Designing a minibinder against an archaeal DUF2299 domain-containing protein

Target sequence: MTFCADFYEAVDELSEYVKKRYGLDVKEISRINCNEKTESELRGVIVRGKKPVIFVRAVCDGETCRIGFKFKTSAKKKHEIEELYKEEFGTTLPEFLGYKLFGDLDPVREVAPLCVVEEDLKEVERCFNKLLKILERSKVLVPPKKKVRRLEKALID

Starting minibinder: GVISSEEALARLKAALRAFKEGDPEAMRDFRALLRRIMSDSENDDIRWVASPLMELVEPNQVEPTMALLQIFIDFVEEEVEEERRRQ

Predicted complex (target, then binder):
């Protein structure tokens, strides 16, 4: 329960980082708070200008929290993202967990990189940084203006 | 048949009004509209956004649905403007 609350606090910090770093709007759709009896949930959307570009879902079921980022892309970029995910995480994208977060994904045009974390906020920070790295390297997230700044430690800690 | 981005926009705005007025059919009508847009819009991005919105619409969850609907309206308004500029 404490980890669940800390996880969503980290997600909120990630949301603020995304707004500031990339000049994107991040809109919360719905939230079910941490609860001993039921699964928590956050649903959101990242918007570029007026265009929804990434759908976000986070779920905690007590000991395990998950967050995924679903977006449409080209087949070529999807393949690139899958390879980058394997490079950063050492495993392939877990298709079953993506299905649990978002239902059926278009196998050609959609991809949903995700984090699965358990009871360790340092693991959360590491996972979020890996996801951001993948999204930046694949150009899914691009700063609106170039500034010579180092990445701030804005997520956790 | 085909639904233009302009017609989709008009119908989305009508759906929002129906929610605001407490129309008991607003949710059913909105879901039907999303299905129509997914099937009949020629704008690929509008079709793509409509699909996850259908999955996010929760029966008896009017406030989250209106938030989603407003996001979609804003997007489709920009798409209509973009399409007009290309003419």
């Amino acid at each position: 329960m404490t980890f669940c609350a800390d996880f969503y606090e980290a997600v909120d910090e990630l949301s603020e980082y995304v707004k500031k770093r990339y000049g994107l709007d991040v809109k919360e759709i719905s939230r079910i708070n941490c609860n001993e009896k039921t699964e928590s949930e956050l649903r959101g959307v990242i918007v570029r200008g007026k265009k929804p570009v990434i759908f976000v879902r986070a779920v905690c079921d007590g000991e395990t929290c998950r967050i995924g980022f679903k977006f449409k892309t080209s087949a070529k970029k999807k393949h690139e993202i899958e390879e980058l995910y394997k490079e950063e995480f050492g495993t392939t994208l877990p298709e079953f967990l993506g299905y649990k977060l978002f239902g059926d994904l278009d196998p050609v045009r959609e991809v949903a990189p995700l984090c699965v974390v358990e009871e360790d906020l340092k693991e959360v920070e590491r996972c979020f940084n890996k996801l951001l790295k993948i999204l930046e390297r694949s150009k899914v997230l691009v700063p609106p203006k170039k500034k010579v700044r180092r990445l701030e430690k804005a997520l956790i800690d | 048949g085909v639904i233009s981005s302009e017609e989709a926009l008009a119908r989305l705005k009508a759906a929002l009004r129906a929610f605001k007025e407490g129309d008991p059919e607003a949710m059913r009508d909105f879901r039907a509209l999303l299905r129509r847009i997914m099937s009949d819009s020629e704008n690929d991005d509008i079709r793509w956004v409509a699909s996850p919105l259908m999955e996010l619409v929760e029966p008896n969850q009017v406030e989250p649905t209106m938030a989603l609907l407003q996001i979609f309206i804003d997007f489709v308004e920009e798409e209509v403007e973009e399409e007009r500029r290309r003419q």

None of these binders was made or tested; all structures and binding effects are computed predictions.

Trial 1. Per the model, p.Glu58Asp/p.Asp74Asn/p.Glu78Gln probably impaired recognition of the target severely. In the starting design, Glu78 on binder helix 4 lay against target Lys50 and hydrogen-bonded to its backbone, while Glu58 and Asp74 only grazed target Arg43 and Lys50. Removing negative charge near a lysine may have hurt, but the variant had no reliable placement to examine. The start remained the working design.

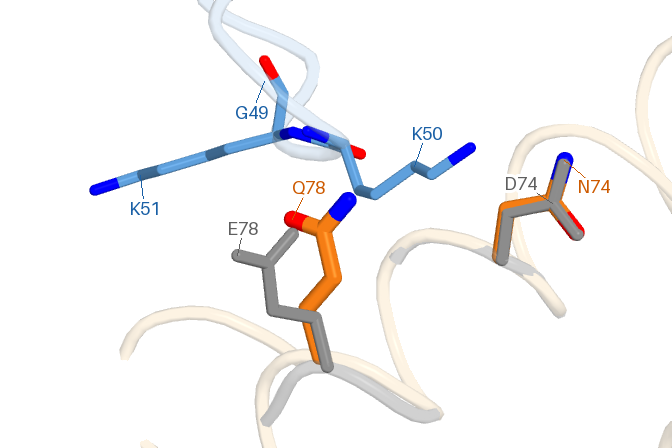
Binder edits p.Glu78Gln/p.Asp74Asn, overlaid on the earlier pose near target Gly49, Lys50 and Lys51, with old side chains gray, new ones orange and target residues blue. Throughout, dashed lines are the polar contacts of just the one model drawn; only those that persist from model to model count as bonds in the text.

Trial 2. The edits p.Asp45Leu/p.Val49Ala/p.Glu55Ile were predicted to weaken binding greatly and were dropped. On binder helix 3, Asp45 had formed salt bridges with target Lys51 and Lys72, Val49 had rested on target Pro52, and Glu55 had been peripheral. Leucine cannot pair with a charge and alanine fills less space than valine, both plausible costs, although the model could not place this variant confidently.

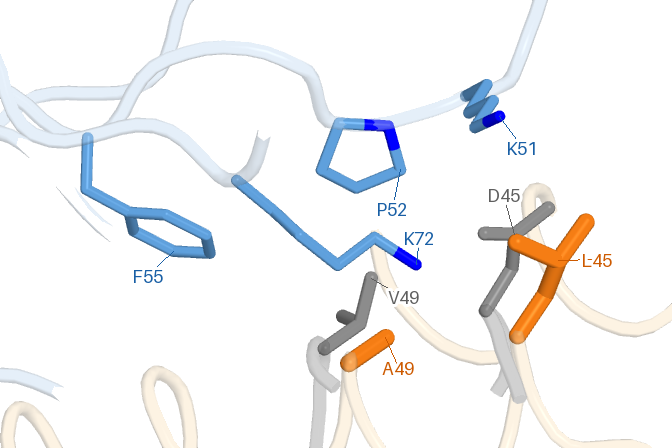
Binder edits p.Asp45Leu/p.Val49Ala, overlaid on the earlier pose near target Lys51, Pro52, Phe55 and Lys72.

Trial 3. With p.Leu68Phe, predicted binding improved over the working design. Leucine at this helix 4 position had packed against target Ile29; phenylalanine kept that contact and also reached target Phe55. The larger ring probably covered these hydrophobic strand residues more fully. This variant became the working design.

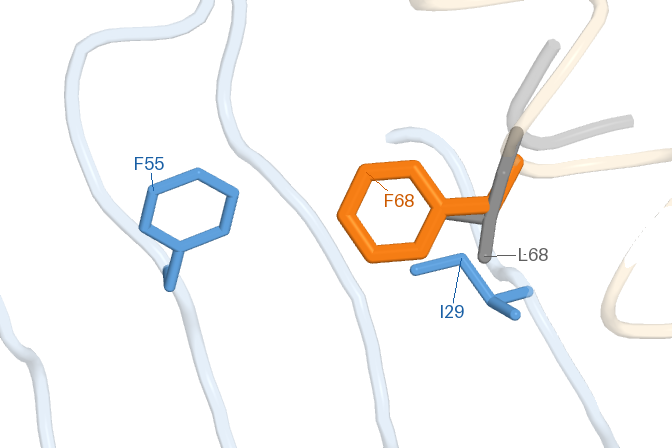
Binder edit p.Leu68Phe beside target Ile29 and Phe55.

Trial 4. The edit p.Phe75His pushed predicted binding downward and was not kept. Phe75 on binder helix 4 had lain across target Lys50, Lys51 and Pro52, whereas histidine missed Lys50. Lysine has a hydrocarbon stem beneath its charged tip, and the smaller, more polar ring probably covered that surface less well.

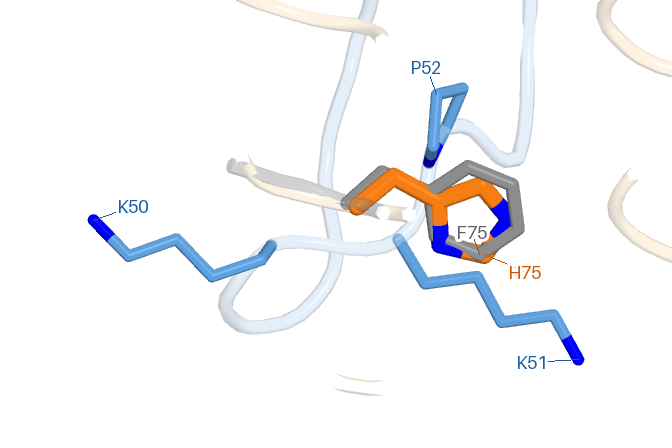
Binder edit p.Phe75His beside target Lys50, Lys51 and Pro52.

Trial 5. In the modelled complex, p.Leu56Asn/p.Ile71Tyr/p.Glu78Met reduced affinity sharply and was discarded. Ile71 had packed against target Lys27 and Val45; tyrosine exchanged Val45 for Val47 and Lys50, hydrogen-bonding to the Lys50 backbone. Asn56 lost leucine's contact with target Arg43, and Met78 left target Lys50 to brush Lys51. Elsewhere, binder Trp48, Leu53 and Gln61 gained contacts, but binder Phe68 lost target Phe55 and binder Asp45 stopped packing against target Lys51. The interface seemed to have shifted, and the new contacts did not compensate.

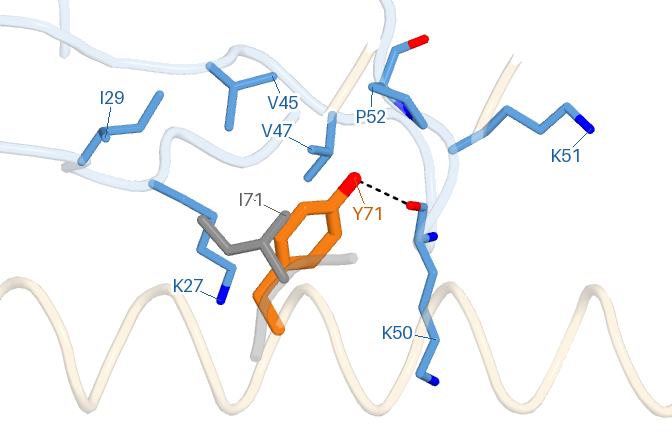
Binder edit p.Ile71Tyr among target Lys27, Val45, Val47 and Lys50.

Trial 6. The p.Glu55Pro/p.Leu56Lys/p.Ile71Thr mutant was expected to bind far less avidly than the working design and was set aside. No dependable pose emerged, so the reasons are inferred. Proline at the peripheral position 55 could distort binder helix 3, Lys56 would bring positive charge to target Arg43, and Thr71 would offer target Lys27 and Val45 less nonpolar surface than isoleucine had.

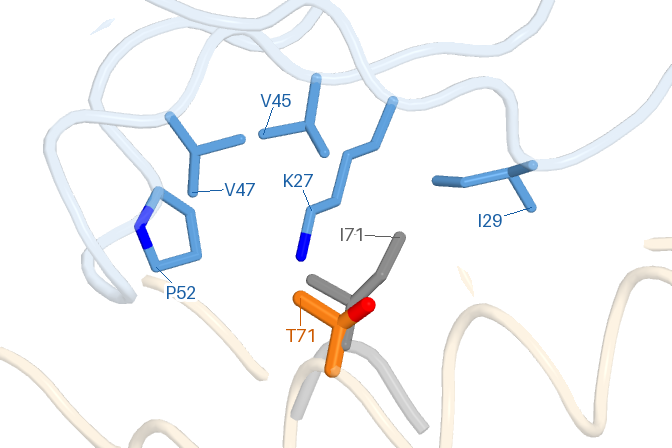
Binder edit p.Ile71Thr near target Lys27, Ile29 and Val45.

Trial 7. According to the model, p.Glu55Thr/p.Leu56Ile/p.Asp74Thr probably impaired recognition badly, and the working design stood. Of the replaced residues, only Leu56 had made a firm contact, with target Arg43, and the variant's position was uncertain. All three new side chains branch at the beta carbon, which helices tend to disfavor, and two acidic groups near basic target residues were gone. Either could have contributed.

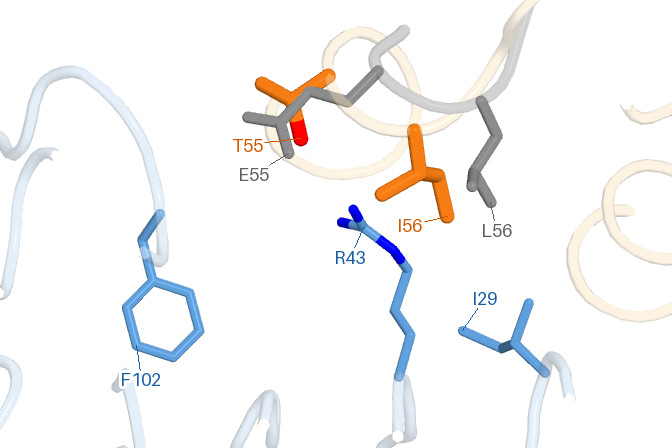
Binder edits p.Glu55Thr/p.Leu56Ile, overlaid on the earlier pose near target Ile29, Arg43 and Phe102.

Trial 8. In the computational screen, p.Asp44Glu/p.Leu56Ile/p.Phe68Met was predicted to weaken binding and was not carried forward. Asp44 on binder helix 3 had formed salt bridges with target Lys72 and Arg109, but the longer glutamate held only Arg109. Met68 kept target Ile29 and lost Phe55, while Ile56 still met target Arg43. Binder Trp48 also lost target Val53. Preserving charge or hydrophobicity was apparently not enough when shape changed.

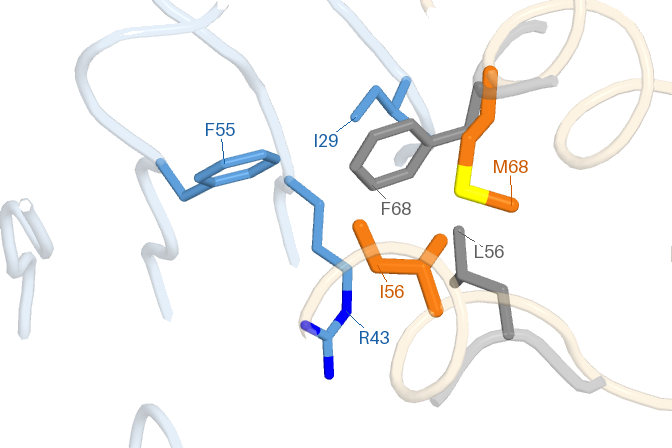
Binder edits p.Phe68Met/p.Leu56Ile beside target Ile29, Arg43 and Phe55.

Trial 9. With p.Asp44Asn/p.Asp45Tyr/p.Phe75Tyr, predicted binding deteriorated steeply, and the variant was dropped. It could not be positioned with confidence. Binder Asp44 and Asp45 had together paired with target Lys51, Lys72 and Arg109, and neither replacement was charged. That loss seemed a likelier cause than adding a hydroxyl to the ring at 75, though the edits were not separated.

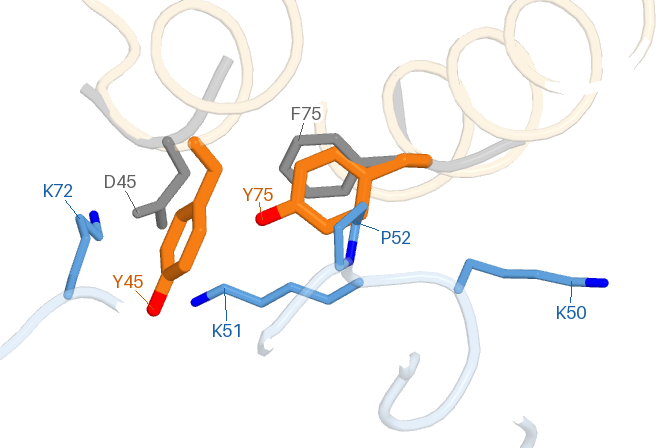
Binder edits p.Asp45Tyr/p.Phe75Tyr, overlaid on the earlier pose near target Lys50, Lys51, Pro52 and Lys72.

Trial 10. The combination p.Asp44Asn/p.Pro64Tyr/p.Glu78Asp drove predicted binding far downward and was not kept. On binder helix 4, Pro64 had only skimmed target Ile29 and Ser30; tyrosine packed against Ser30 and hydrogen-bonded to the backbone of target Arg31. Asp78 still met target Lys50. Asn44, however, gave up the salt bridges to target Lys72 and Arg109, the most visible loss and a plausible reason for the result.

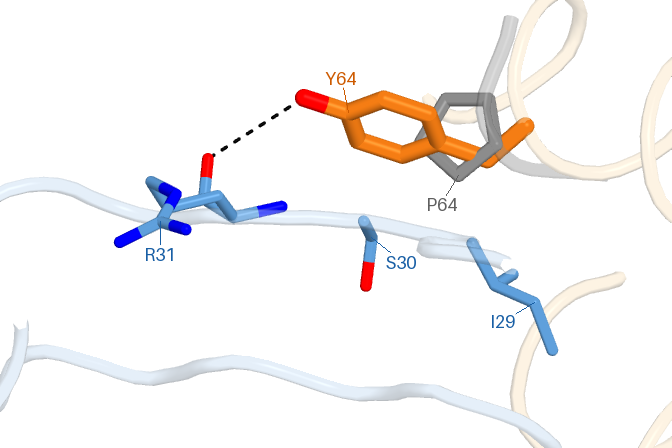
Binder edit p.Pro64Tyr beside target Ile29, Ser30 and Arg31.

Trial 11. For the computed complex, p.Asp45Leu/p.Val49Ile/p.Pro64Arg was a strongly affinity-reducing change and was discarded. No trustworthy pose was found. Leu45 again removed the charge that had paired with target Lys51 and Lys72. Ile49 added bulk where valine already met target Pro52 and Phe55, and Arg64 added positive charge against a basic surface. Their separate effects were unknown.

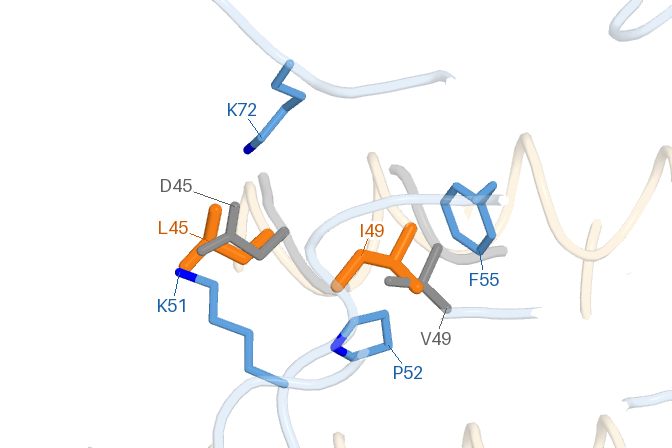
Binder edits p.Val49Ile/p.Asp45Leu, overlaid on the earlier pose near target Lys51, Pro52, Phe55 and Lys72.

Trial 12. The p.Ala67Asn/p.Phe68Asp/p.Asp74Asn mutant was expected to bind much less avidly, leaving the working design in place. Binder Ala67 and Asp74 had been marginal contacts, whereas Phe68 had covered target Ile29 and Phe55. Burying aspartate there would strip water from a charge without providing a partner. This was a likely cause, but the model gave no reliable arrangement to check it against.

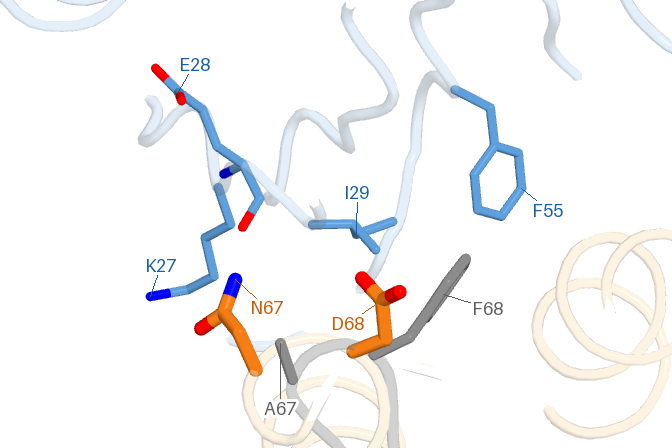
Binder edits p.Phe68Asp/p.Ala67Asn, overlaid on the earlier pose near target Lys27, Glu28, Ile29 and Phe55.

Trial 13. Per the model, p.Leu56Phe/p.Phe75Tyr/p.Glu78Asn probably enhanced recognition of the target, and this variant became the working design. Phe56 kept leucine's contact with target Arg43 and extended to target Ile29. Tyr75 preserved the packing across target Lys50, Lys51 and Pro52, and Asn78 stayed against Lys50. The added hydrophobic contact may have helped, but no edit could be credited alone. Tyrosine at 75 was evidently tolerated, which pointed back to the lost aspartates in trial 9.

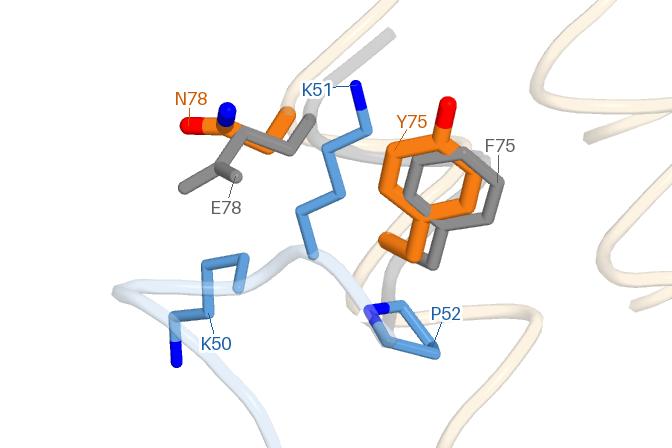
Binder edits p.Phe75Tyr/p.Glu78Asn beside target Lys50, Lys51 and Pro52.

Trial 14. The edits p.Phe30Leu/p.Phe56Leu/p.Asn78Glu were predicted to leave binding about unchanged and were not adopted. Position 30 on binder helix 2 made no lasting target contact with either side chain, and Glu78 met target Lys50 as asparagine had. Leu56 kept target Arg43 but lost Ile29, and binder Glu55 lost a salt bridge to Arg43. These losses were either cheap or offset by the other edits, so Phe56 did not appear indispensable.

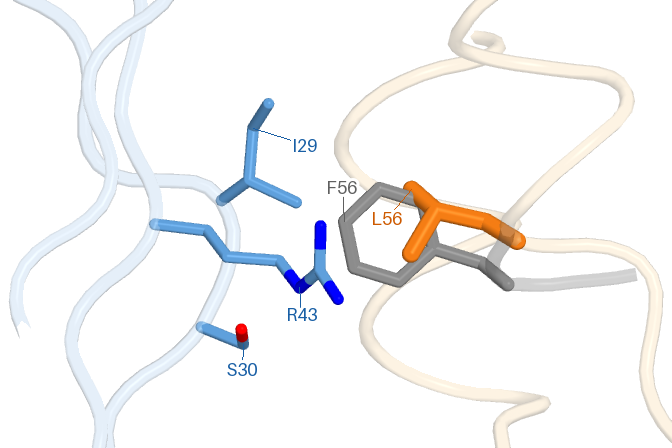
Binder edit p.Phe56Leu beside target Ile29, Ser30 and Arg43.

Trial 15. With p.Met27Ser/p.Val49Thr/p.Phe56Leu, predicted binding fell far below that of the working design, which was retained. Leu56 again lost target Ile29, Thr49 still touched target Pro52, and position 27 on binder helix 2 stayed clear of the target. These contacts did not explain so large a drop. Since Leu56 had been tolerated in trial 14, the polar replacements were more suspect: Thr49 put a hydroxyl against a nonpolar surface, and Ser27 might have loosened the binder's fold.

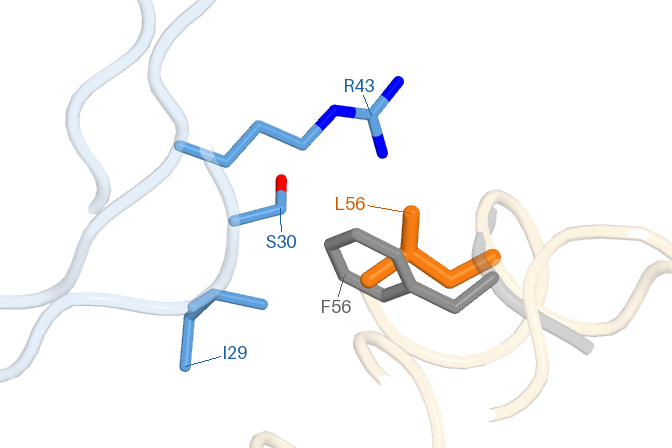
Binder edit p.Phe56Leu with target Ile29, Ser30 and Arg43.

Trial 16. The combination p.Pro59Glu/p.Ala67Thr/p.Asn78Glu pushed predicted binding upward and became the working design. Pro59 on binder helix 3 had made no persistent target contact, whereas glutamate formed a salt bridge with target Arg43. Glu78 added a hydrogen bond to the backbone of target Lys50, and Thr67 only brushed target Glu28 and Ile29. Extra negative charge plausibly suited this basic surface, and replacing proline may have helped the helix, but the contributions were not isolated.

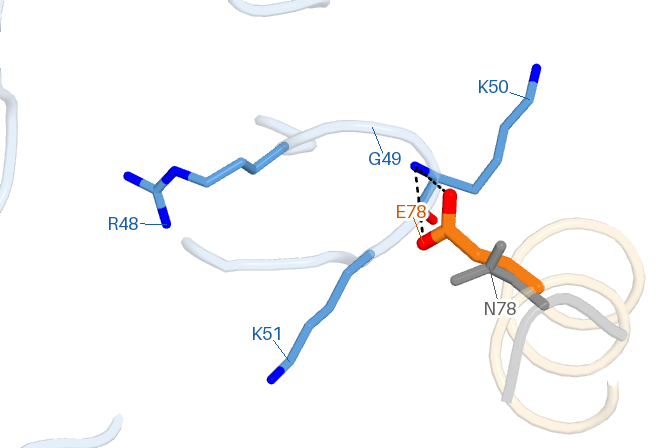
Binder edit p.Asn78Glu beside target Arg48, Gly49, Lys50 and Lys51.

Trial 17. In the model, p.Asp44Trp/p.Phe56Trp/p.Asp74Tyr lowered affinity drastically and was dropped. The variant had no convincing placement. Trp44 could not replace aspartate's salt bridges to target Lys72 and Arg109, Trp56 may have been too bulky beside target Ile29 and Arg43, and Tyr74 removed another negative charge near target Lys50.

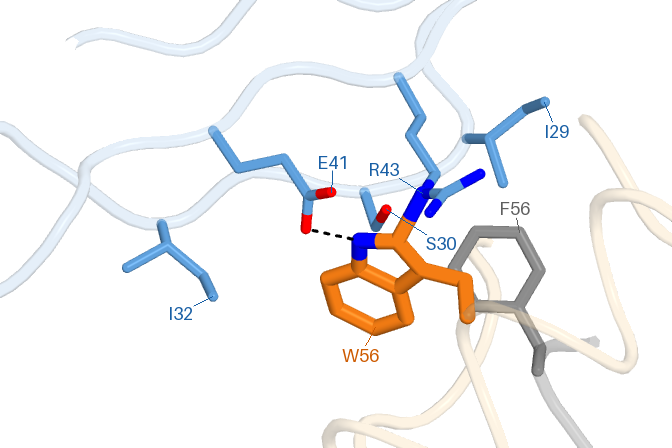
Binder edit p.Phe56Trp near target Ile29, Glu41 and Arg43.

Trial 18. The p.Glu78Met mutant was expected to bind about as avidly as the working design and was not adopted. Methionine still packed against target Lys50 but lost the hydrogen bond to its backbone, and binder Ile71 lost target Val45. Neither the charge nor the hydrogen bond at 78 seemed essential, suggesting that the drops in trials 1 and 5 owed more to the accompanying edits.

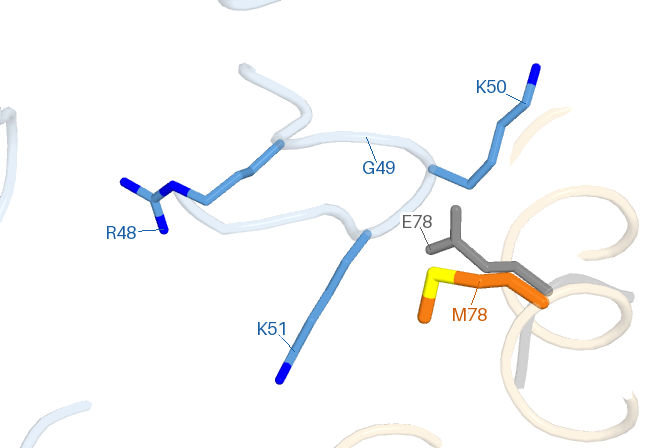
Binder edit p.Glu78Met beside target Arg48, Gly49, Lys50 and Lys51.

The best design overall came from trial 16. It carried p.Leu56Phe/p.Pro59Glu/p.Ala67Thr/p.Leu68Phe/p.Phe75Tyr, with position 78 back at its original glutamate. Its interface was modelled confidently, and it was predicted to bind far better than the start.

Final sequence: GVISSEEALARLKAALRAFKEGDPEAMRDFRALLRRIMSDSENDDIRWVASPLMEFVEENQVEPTMTFLQIFIDYVEEEVEEERRRQ

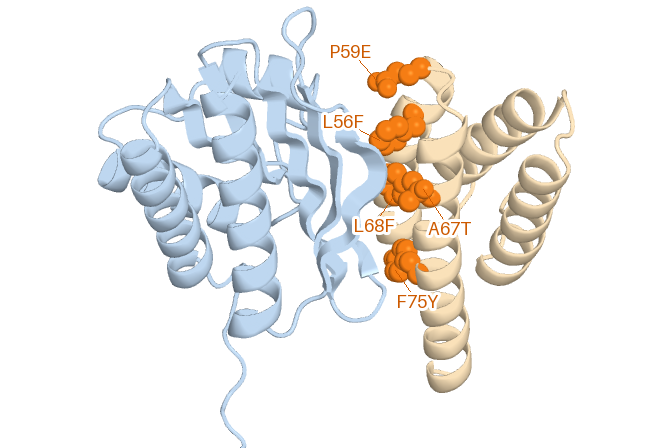
The whole final complex, with the target pale blue, the binder pale orange and side chains that differ from the start as orange spheres.

The predictions favored a binder whose helices 3 and 4 covered the target's hydrophobic strand residues and paired acidic groups with the surrounding lysines and arginines. Binder Trp48, never edited, lay against target Val53, Phe55, Phe71 and Lys72 and hydrogen-bonded to Glu110, with binder Val49 and Pro52 adding nonpolar packing nearby. The clearest preferences were for phenylalanine at 68, spanning target Ile29 and Phe55, and for phenylalanine or tyrosine over histidine at 75. Phenylalanine or leucine suited position 56, and isoleucine at 71 fitted against target Lys27 and Val45.

Among the charges, the predictions favored aspartates at binder positions 44 and 45, facing target Lys51, Lys72 and Arg109, and glutamate at 59, facing target Arg43, although that evidence came from combined edits. Position 78 was more permissive. The changes to avoid, on the same combined evidence, were replacing either aspartate, putting polar or charged groups at binder positions 49, 56, 68 or 71, and adding bulk at the expense of existing contacts.